Interviewer: The target is a cyclic nucleotide-binding domain-containing protein from Pseudazoarcus pumilus: MLQPLIEFLCTHSPYSSVPPTQIAFLAKRLQSRYYARGQPVAADGGLCIVRRGRIALSASDATTLEAGATLLGPCQGIAATDTLCLELDADGFDALGRQAPDLARALADAGLPRSRPQQPD

The starting binder is a nanobody: QVQLVETGGGLVQAGGSLRLSCAASGRTSSLDEYAWFRQAPGTEREFVALIEWDGITYYADSVKGRFVISRDNDKNMAYLQMNSLKSEDTAIYYCGAFDESYDSSDFIGGDKAYWGQGTQVTVSS

The predicted pose of the binder on its target:
């Protein structure tokens, strides 16, 4: 059941650098959500992973998050298309520090989201 | 090539239930996702629900808690159980299926998206 989701995550940065057992912990706790084009998207202390579609960041119209990309914490965006997301709430995100420390570190180090256009975030 | 045929539409009173079925045939082994969209007269098609091959489901806010999408991979079937129906659920319901390589920002218009002809659901008050 979870293996295809784990494979999806493991092919995208920063998850591709994380041991699969920690990705499995995340995968078990993700909850699905659909956003219609134009809906605001906010991670609210957790994270939102794009499964399909695009999220435009409010800081730059040239920066979109596509499949495999992550919206973290206080950062917000708008669904640029109909978008399917896999989300972890704040409690689940806090649990990553204890239960998936390599994943938590990879997320912290990934530079998501950026305030400068060196990544067209 | 994949063909999709929807069945189960009809007339139902508000508060009632209806179950739609979608039968896929052809080269179905590459299908990742099944979805239901609906379209009422004078509106654009709107997303209703989607189910991935691994069973993860997504719902439009307007149907959450009332509709349940499911699939049977052995039979190449997808289903939409519609409960607590409202007059605003009246629409033509389309089953869609999407190839594993499908990468479209628009669910309706992509090259690897397959659609049925639709089935009418009418909810009377």
């Amino acid at each position: 059941m979870l293996q295809p989701l784990i494979e999806f995550l493991c092919t995208h940065s920063p998850y591709s650098s994380v041991p699969p057992t920690q990705i499995a912990f995340l995968a078990k706790r993700l909850q699905s959500r659909y956003y219609a084009r134009g809906q605001p998207v906010a991670a609210d202390g957790g994270l939102c992973i794009v499964r399909r579609g695009r999220i435009a960041l409010s800081a730059s119209d040239a920066t979109t998050l596509e499949a495999g990309a992550t919206l973290l914490g206080p950062c917000q965006g708008i669904a640029a298309t109909d978008t399917l997301c896999l989300e972890l709430d704040a409690d689940g995100f806090d649990a990553l520090g204890r239960q998936a420390p390599d994943l938590a570190r990879a997320l912290a180090d990934a530079g998501l989201p950026r305030s400068r256009p060196q990544q067209p975030d | 090539q994949v063909q999709l045929v929807e069945t189960g539409g009809g007339l139902v009173q508000a508060g009632g239930s209806l179950r739609l079925s979608c039968a896929a045939s052809g080269r179905t082994s590459s299908l990742d996702e099944y979805a239901w969209f609906r379209q009422a007269p004078g509106t654009e098609r709107e997303f209703v629900a989607l189910i991935e091959w691994d069973g993860i489901t997504y719902y439009a806010d307007s149907v959450k808690g009332r509709f349940v999408i499911s699939r049977d991979n052995d039979k190449n079937m997808a289903y939409l159980q519609m409960n607590s129906l409202k007059s605003e659920d009246t629409a033509i319901y389309y089953c869609g299926a999407f190839d594993e390589s499908y990468d479209s920002s628009d669910f309706i218009g992509g090259d690897k998206a397959y659609w049925g002809q639709g089935t009418q659901v009418t909810v009377s008050s």

Where do they meet?

Designer: Mainly on target strands carrying S32 to Y34, R51, R52 and L84, with helix residues P4 and L5 and loop residues T81 and D82 nearby. The nanobody, numbered sequentially, uses all three CDR loops' neighborhood, with contacts from CDR1, CDR2, CDR3 and framework residue F47. All structures and binding effects here are computed, not measured.

Interviewer: Can you tell me whether Y to W at binder position 58 improves or worsens binding?

Designer: It worsens predicted binding. Y58, in CDR2, rests against the target's S32, R33 and L84. Tryptophan leaves R33 and reaches R51, C85 and L86. Binder K64 gains a hydrogen bond to the backbone of target S32, but binder E52 stops packing against target R51. The larger ring may crowd that neighboring contact.

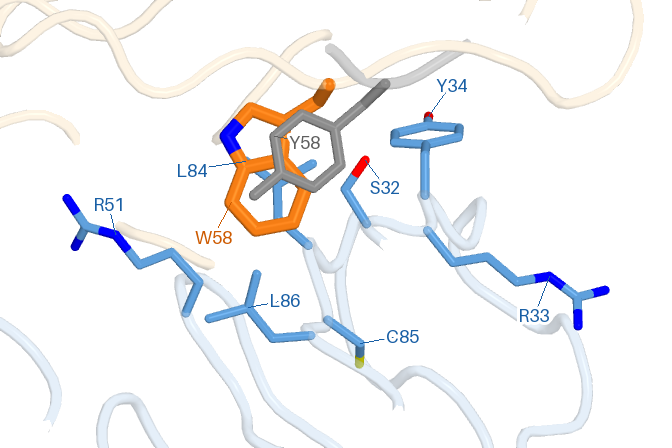
Y to W at position 58, old side chain gray and new orange, with target residues including S32, R51 and L84 in blue. Each close-up shows one of several predicted models, with close polar atoms joined by dashes; only those that persist from model to model count as bonds in the text.

Interviewer: Say we engineer Y to E at position 58. Gain, loss or no real change?

Designer: A large predicted loss. The variant has no reliable docked arrangement, so its contacts can't be read. Presumably a small, charged side chain cannot replace the ring's broad contact with target L84 and the strand around S32.

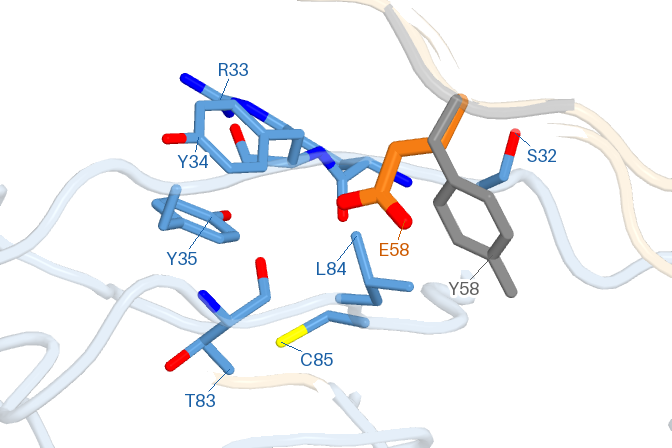
Y to E at position 58, laid onto the earlier pose, near target S32, R33, Y34 and L84.

Interviewer: Is it true that Y to N at position 59 leaves binding unaffected?

Designer: Yes, essentially unaffected in the prediction. This CDR2 tyrosine has no consistent partner on the target, and asparagine only grazes the target's Y34. There seems little to lose, and Y59 stays.

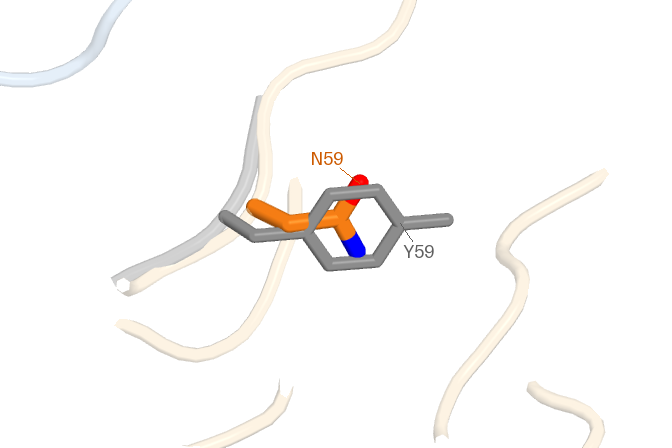
Y to N at position 59, with no target residue close enough to draw.

Interviewer: Would T to Y at position 57 count as affinity-maturing?

Designer: No, predicted affinity stays flat. This CDR2 residue hydrogen-bonds to target S32 through its backbone, and tyrosine keeps that bond. The ring also meets target M1, to no evident benefit. The working design, meaning the best so far, is still the starting one.

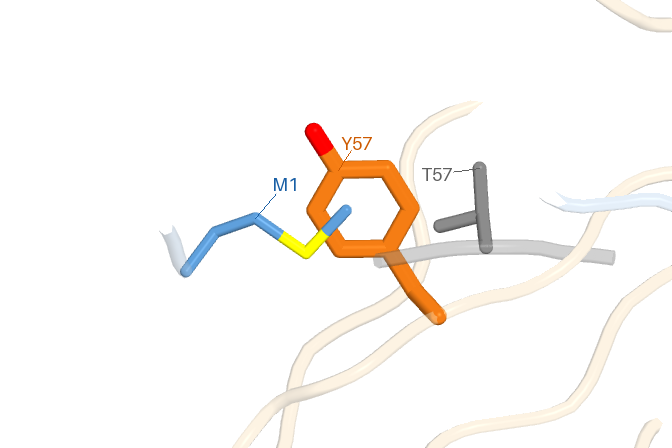
T to Y at position 57, beside target M1.

Interviewer: Is binding lost with Y to I at position 58?

Designer: Yes, predicted binding declines sharply, and no dependable pose emerges. Isoleucine is hydrophobic, but short and branched. I infer that covering the target's S32, R33 and L84 takes the right shape as well as a nonpolar surface.

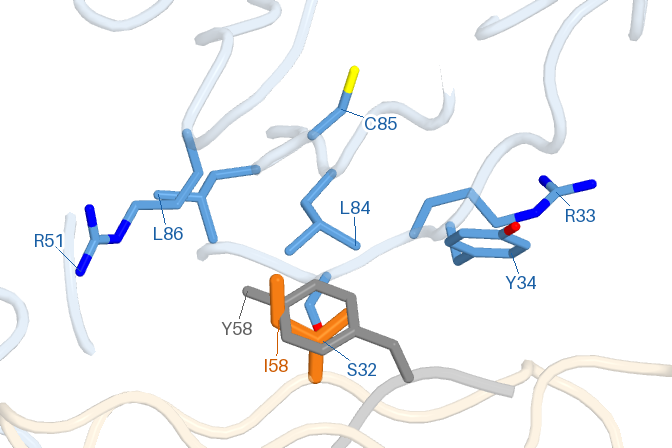
Y to I at position 58, with target S32, R33, Y34 and L84.

Interviewer: Does Y to N at position 102 improve or worsen binding?

Designer: It improves predicted binding. Y102, in CDR3, only brushes the target's R52, and asparagine makes no persistent contact, so the contacts don't explain the gain. Perhaps removing a bulky ring lets the loop settle more comfortably. N102 goes into the working design.

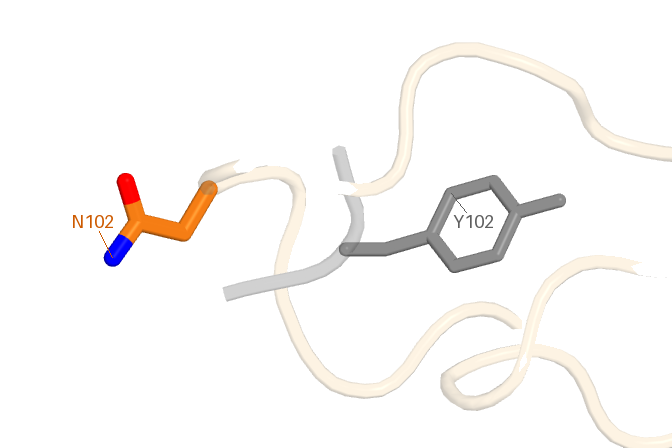
Y to N at position 102, the old binder laid onto the new pose, with no target residue close enough to draw.

Interviewer: Suppose we put in D to A at position 106. Gain, loss or no real change?

Designer: A predicted loss. In the working design, this CDR3 aspartate forms a salt bridge with target R37, lies against T81 and hydrogen-bonds to the backbone of D82. Alanine gives all that up. It also removes a negative charge close to D82's own, but that relief apparently doesn't cover the cost.

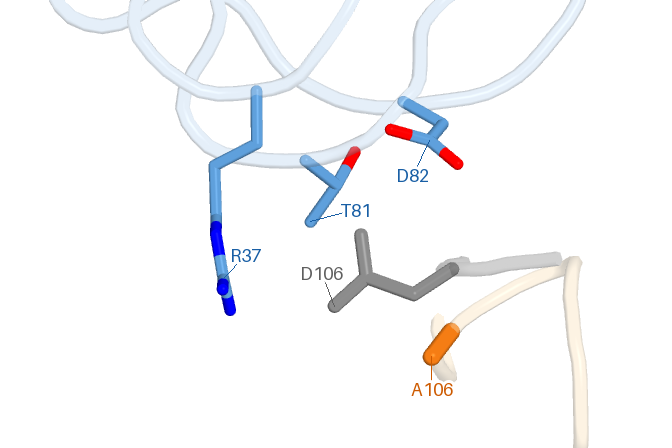
D to A at position 106, with target R37, T81 and D82.

Interviewer: Is it true that F to R at position 107 leaves binding unaffected?

Designer: No, predicted binding drops steeply. F107, in CDR3, nestles among the target's Y34, R52, D82 and L84, with a backbone hydrogen bond to D82. The arginine variant can't be placed with confidence. Although D82 might seem a partner for it, arginine probably fills this spot poorly and brings positive charge close to R52.

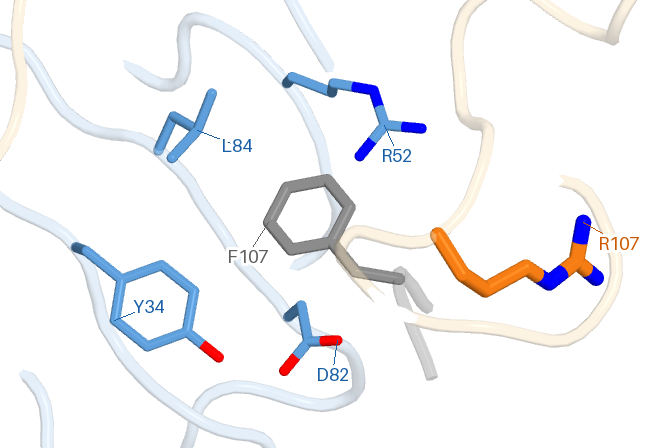
F to R at position 107, laid onto the earlier pose, among target Y34, R52, D82 and L84.

Interviewer: Would E to W at position 52 mature affinity?

Designer: No, it severely erodes predicted affinity. The binder's E52, in CDR2, lies along the target's R51 and forms a salt bridge with it. Tryptophan yields no trustworthy complex. It removes the charge pairing and adds bulk, and either could be responsible.

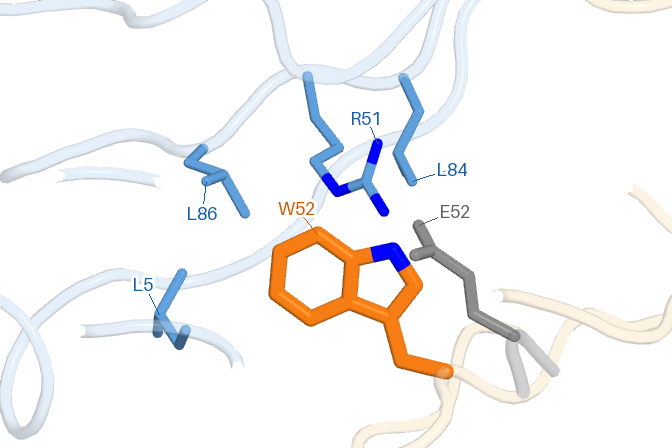
E to W at position 52, with target L5, R51, L84 and L86.

Interviewer: Now that the working design carries N102, is binding lost with Y to I at position 58?

Designer: Yes, predicted binding declines, though less drastically than before. Isoleucine keeps target S32 and R33 but trades L84 for Y34. Binder F37, E52 and W53 pick up target Y34, S32 and P4, respectively. Meanwhile E52's packing against R51, T57's bond to S32 and D106's bridge to R37 disappear. The new contacts seem poor compensation.

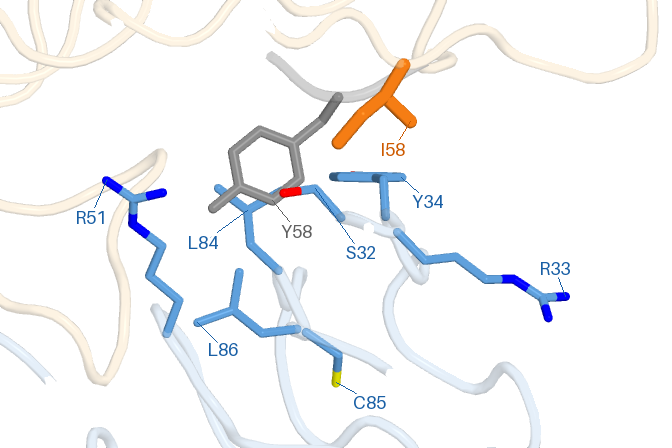
Y to I at position 58, near target S32, R33, Y34 and L84.

Interviewer: Can you tell me whether E to D at position 33 improves or worsens binding?

Designer: It improves predicted binding. This CDR1 glutamate both leans on target R52 and forms a salt bridge with it. Aspartate, one carbon shorter, keeps just the bridge, and the nanobody repositions. Its F47 now reaches target L84, A60 meets Y34, and S104 hydrogen-bonds to R52. Binder D106 loses its bridge to R37 but also escapes the like charge of D82. The shorter link may allow a better overall fit. The working design now carries D33 and N102.

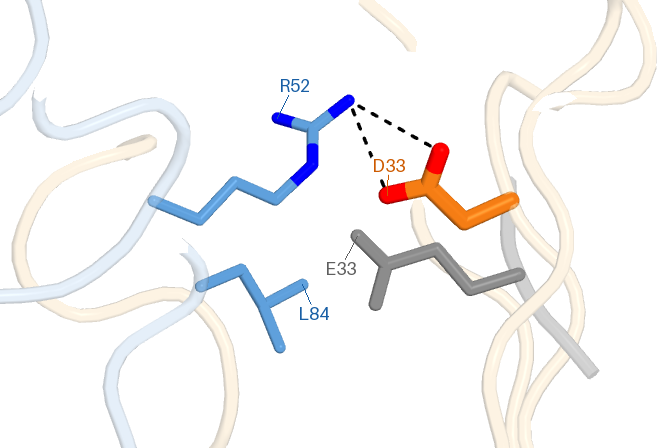
E to D at position 33, with target R52 and L84.

Interviewer: Say the next round makes Y to A at position 58. Gain, loss or no real change?

Designer: A large predicted loss. Tyrosine now covers target S32 and L84, whereas alanine touches S32 and R33. The binder moves, gaining a backbone hydrogen bond from its S105 to target T81 but losing the contacts that F47, A60 and S104 have just acquired. The ring seems to support the whole arrangement.

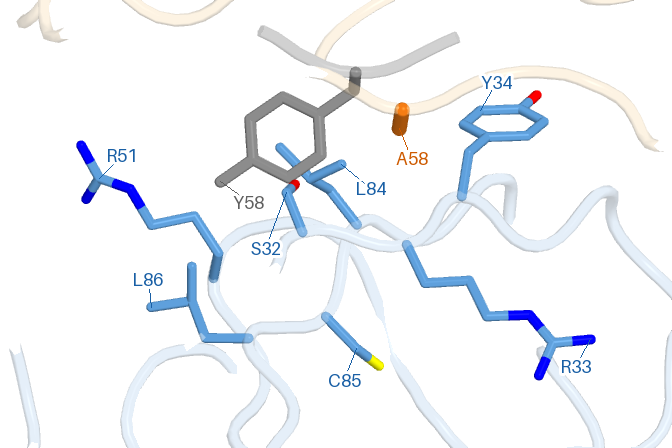
Y to A at position 58, with target S32, R33 and L84.

Interviewer: With D33 in place, is it true that Y to W at position 58 leaves binding unaffected?

Designer: No, predicted binding falls a long way. Tryptophan keeps target S32 and L84, adds R33, R51, C85 and L86, and displaces the binder. Binder E52 and D54 gain salt bridges to target R52 and R51, respectively, and I56 meets P4. But binder D32 loses its bridge to R52, and F47 and L50 both leave L84. The extra bulk apparently comes at its neighbors' expense.

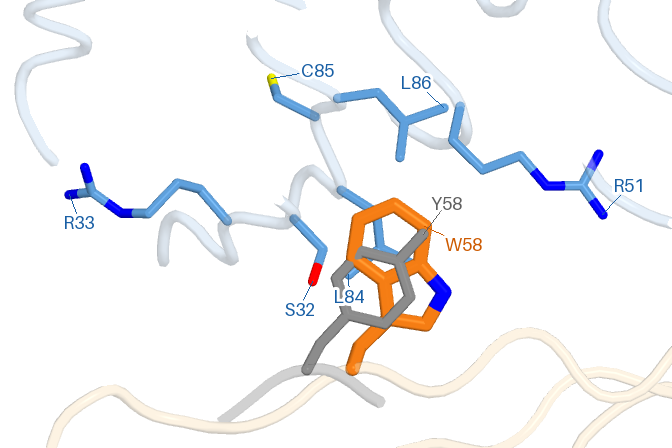
Y to W at position 58, with target S32, R51, L84, C85 and L86.

Interviewer: Would D to A at position 103 be an affinity-maturing substitution?

Designer: No, it greatly erodes predicted affinity. This CDR3 aspartate has no lasting target contact, and alanine only skims target R52 and G53. Binder D54 gains a salt bridge to target R51, but F47 loses L84, A60 loses Y34 and S104 loses its bond to R52. The effect looks indirect: D103 may shape the loop, or supply useful negative charge near the target's arginines.

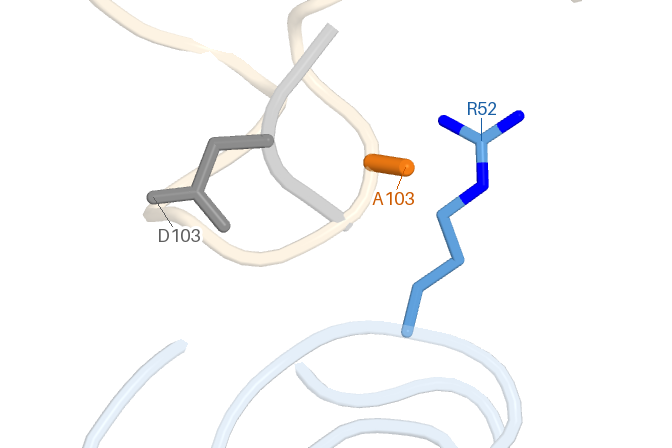
D to A at position 103, beside target R52.

Interviewer: Is binding lost with D to T at position 54?

Designer: No, it's predicted to be preserved. Aspartate and threonine both sit against the target's helix residue P4, so this CDR2 contact appears not to need a charge. With no clear gain, the working design keeps D54.

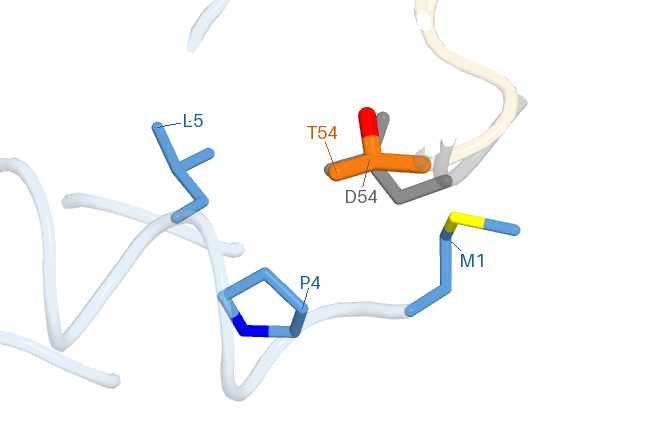
D to T at position 54, near target M1, P4 and L5.

Interviewer: Does L to M at position 50 improve or worsen binding?

Designer: It worsens predicted binding. Both side chains at this CDR2 position touch target L84, so the contacts alone don't say why. Branched leucine may fit more snugly than the more flexible methionine.

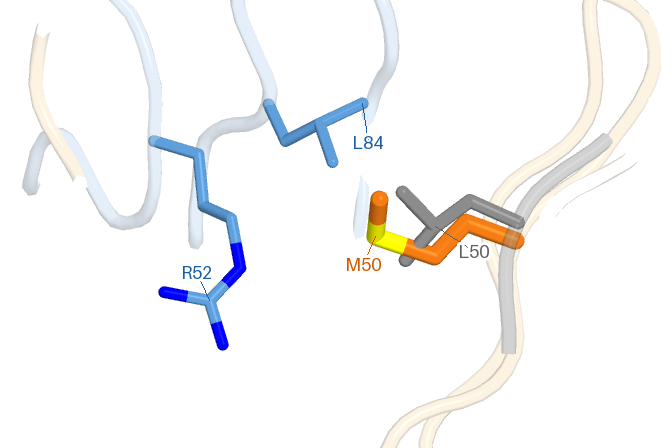
L to M at position 50, with target R52 and L84.

Interviewer: Say we engineer T to R at position 57. Gain, loss or no real change?

Designer: No real change is predicted. Arginine keeps the backbone hydrogen bond to target S32, as tyrosine does, and adds nothing. The side chain seems to matter little, and T57 stays.

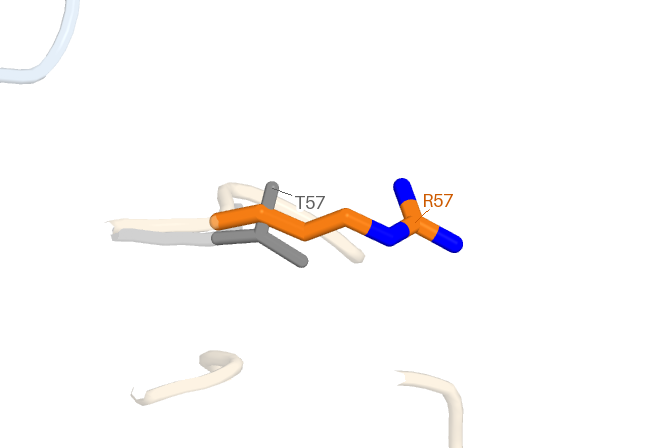
T to R at position 57, with no target residue close enough to draw.

Interviewer: Which design comes out best overall?

Designer: The one with Y to N at position 102 and E to D at position 33. It is predicted to bind far better than the start, with a confidently modelled interface. Its sequence is: QVQLVETGGGLVQAGGSLRLSCAASGRTSSLDDYAWFRQAPGTEREFVALIEWDGITYYADSVKGRFVISRDNDKNMAYLQMNSLKSEDTAIYYCGAFDESNDSSDFIGGDKAYWGQGTQVTVSS

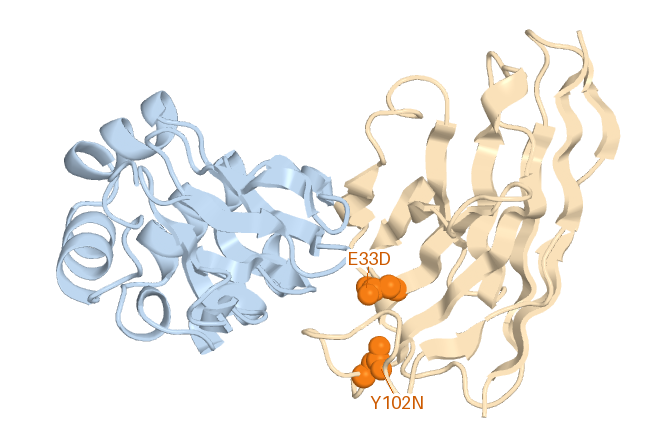
The final complex, target pale blue and binder pale orange, with the changed side chains at positions 33 and 102 as orange spheres.

Interviewer: What does this target want from a binder?

Designer: The predictions favor nonpolar cover around target L84, supplied by binder F47, L50, Y58 and F107, with F47 and A60 also meeting target Y34. Position 58 prefers tyrosine to every replacement tried, 50 prefers leucine to methionine, and 107 prefers phenylalanine to arginine.

They also favor acidic partners for the target's arginines: binder E52 for R51, and D32 and the short D33 for R52. In CDR3, S104 and S105 add hydrogen bonds along target R52 to R54, with S105 also reaching E66 and A67, though neither serine is varied here. Asparagine is favored over tyrosine at 102. Aspartate is worth keeping at 103, despite its lack of direct contact, and probably at 106, although that evidence precedes the repositioning.

Binder positions 54, 57 and 59 tolerate the substitutions tried. The predictions argue against tryptophan at 52 or 58, against shrinking 58, and against putting charge in place of the rings at 58 and 107.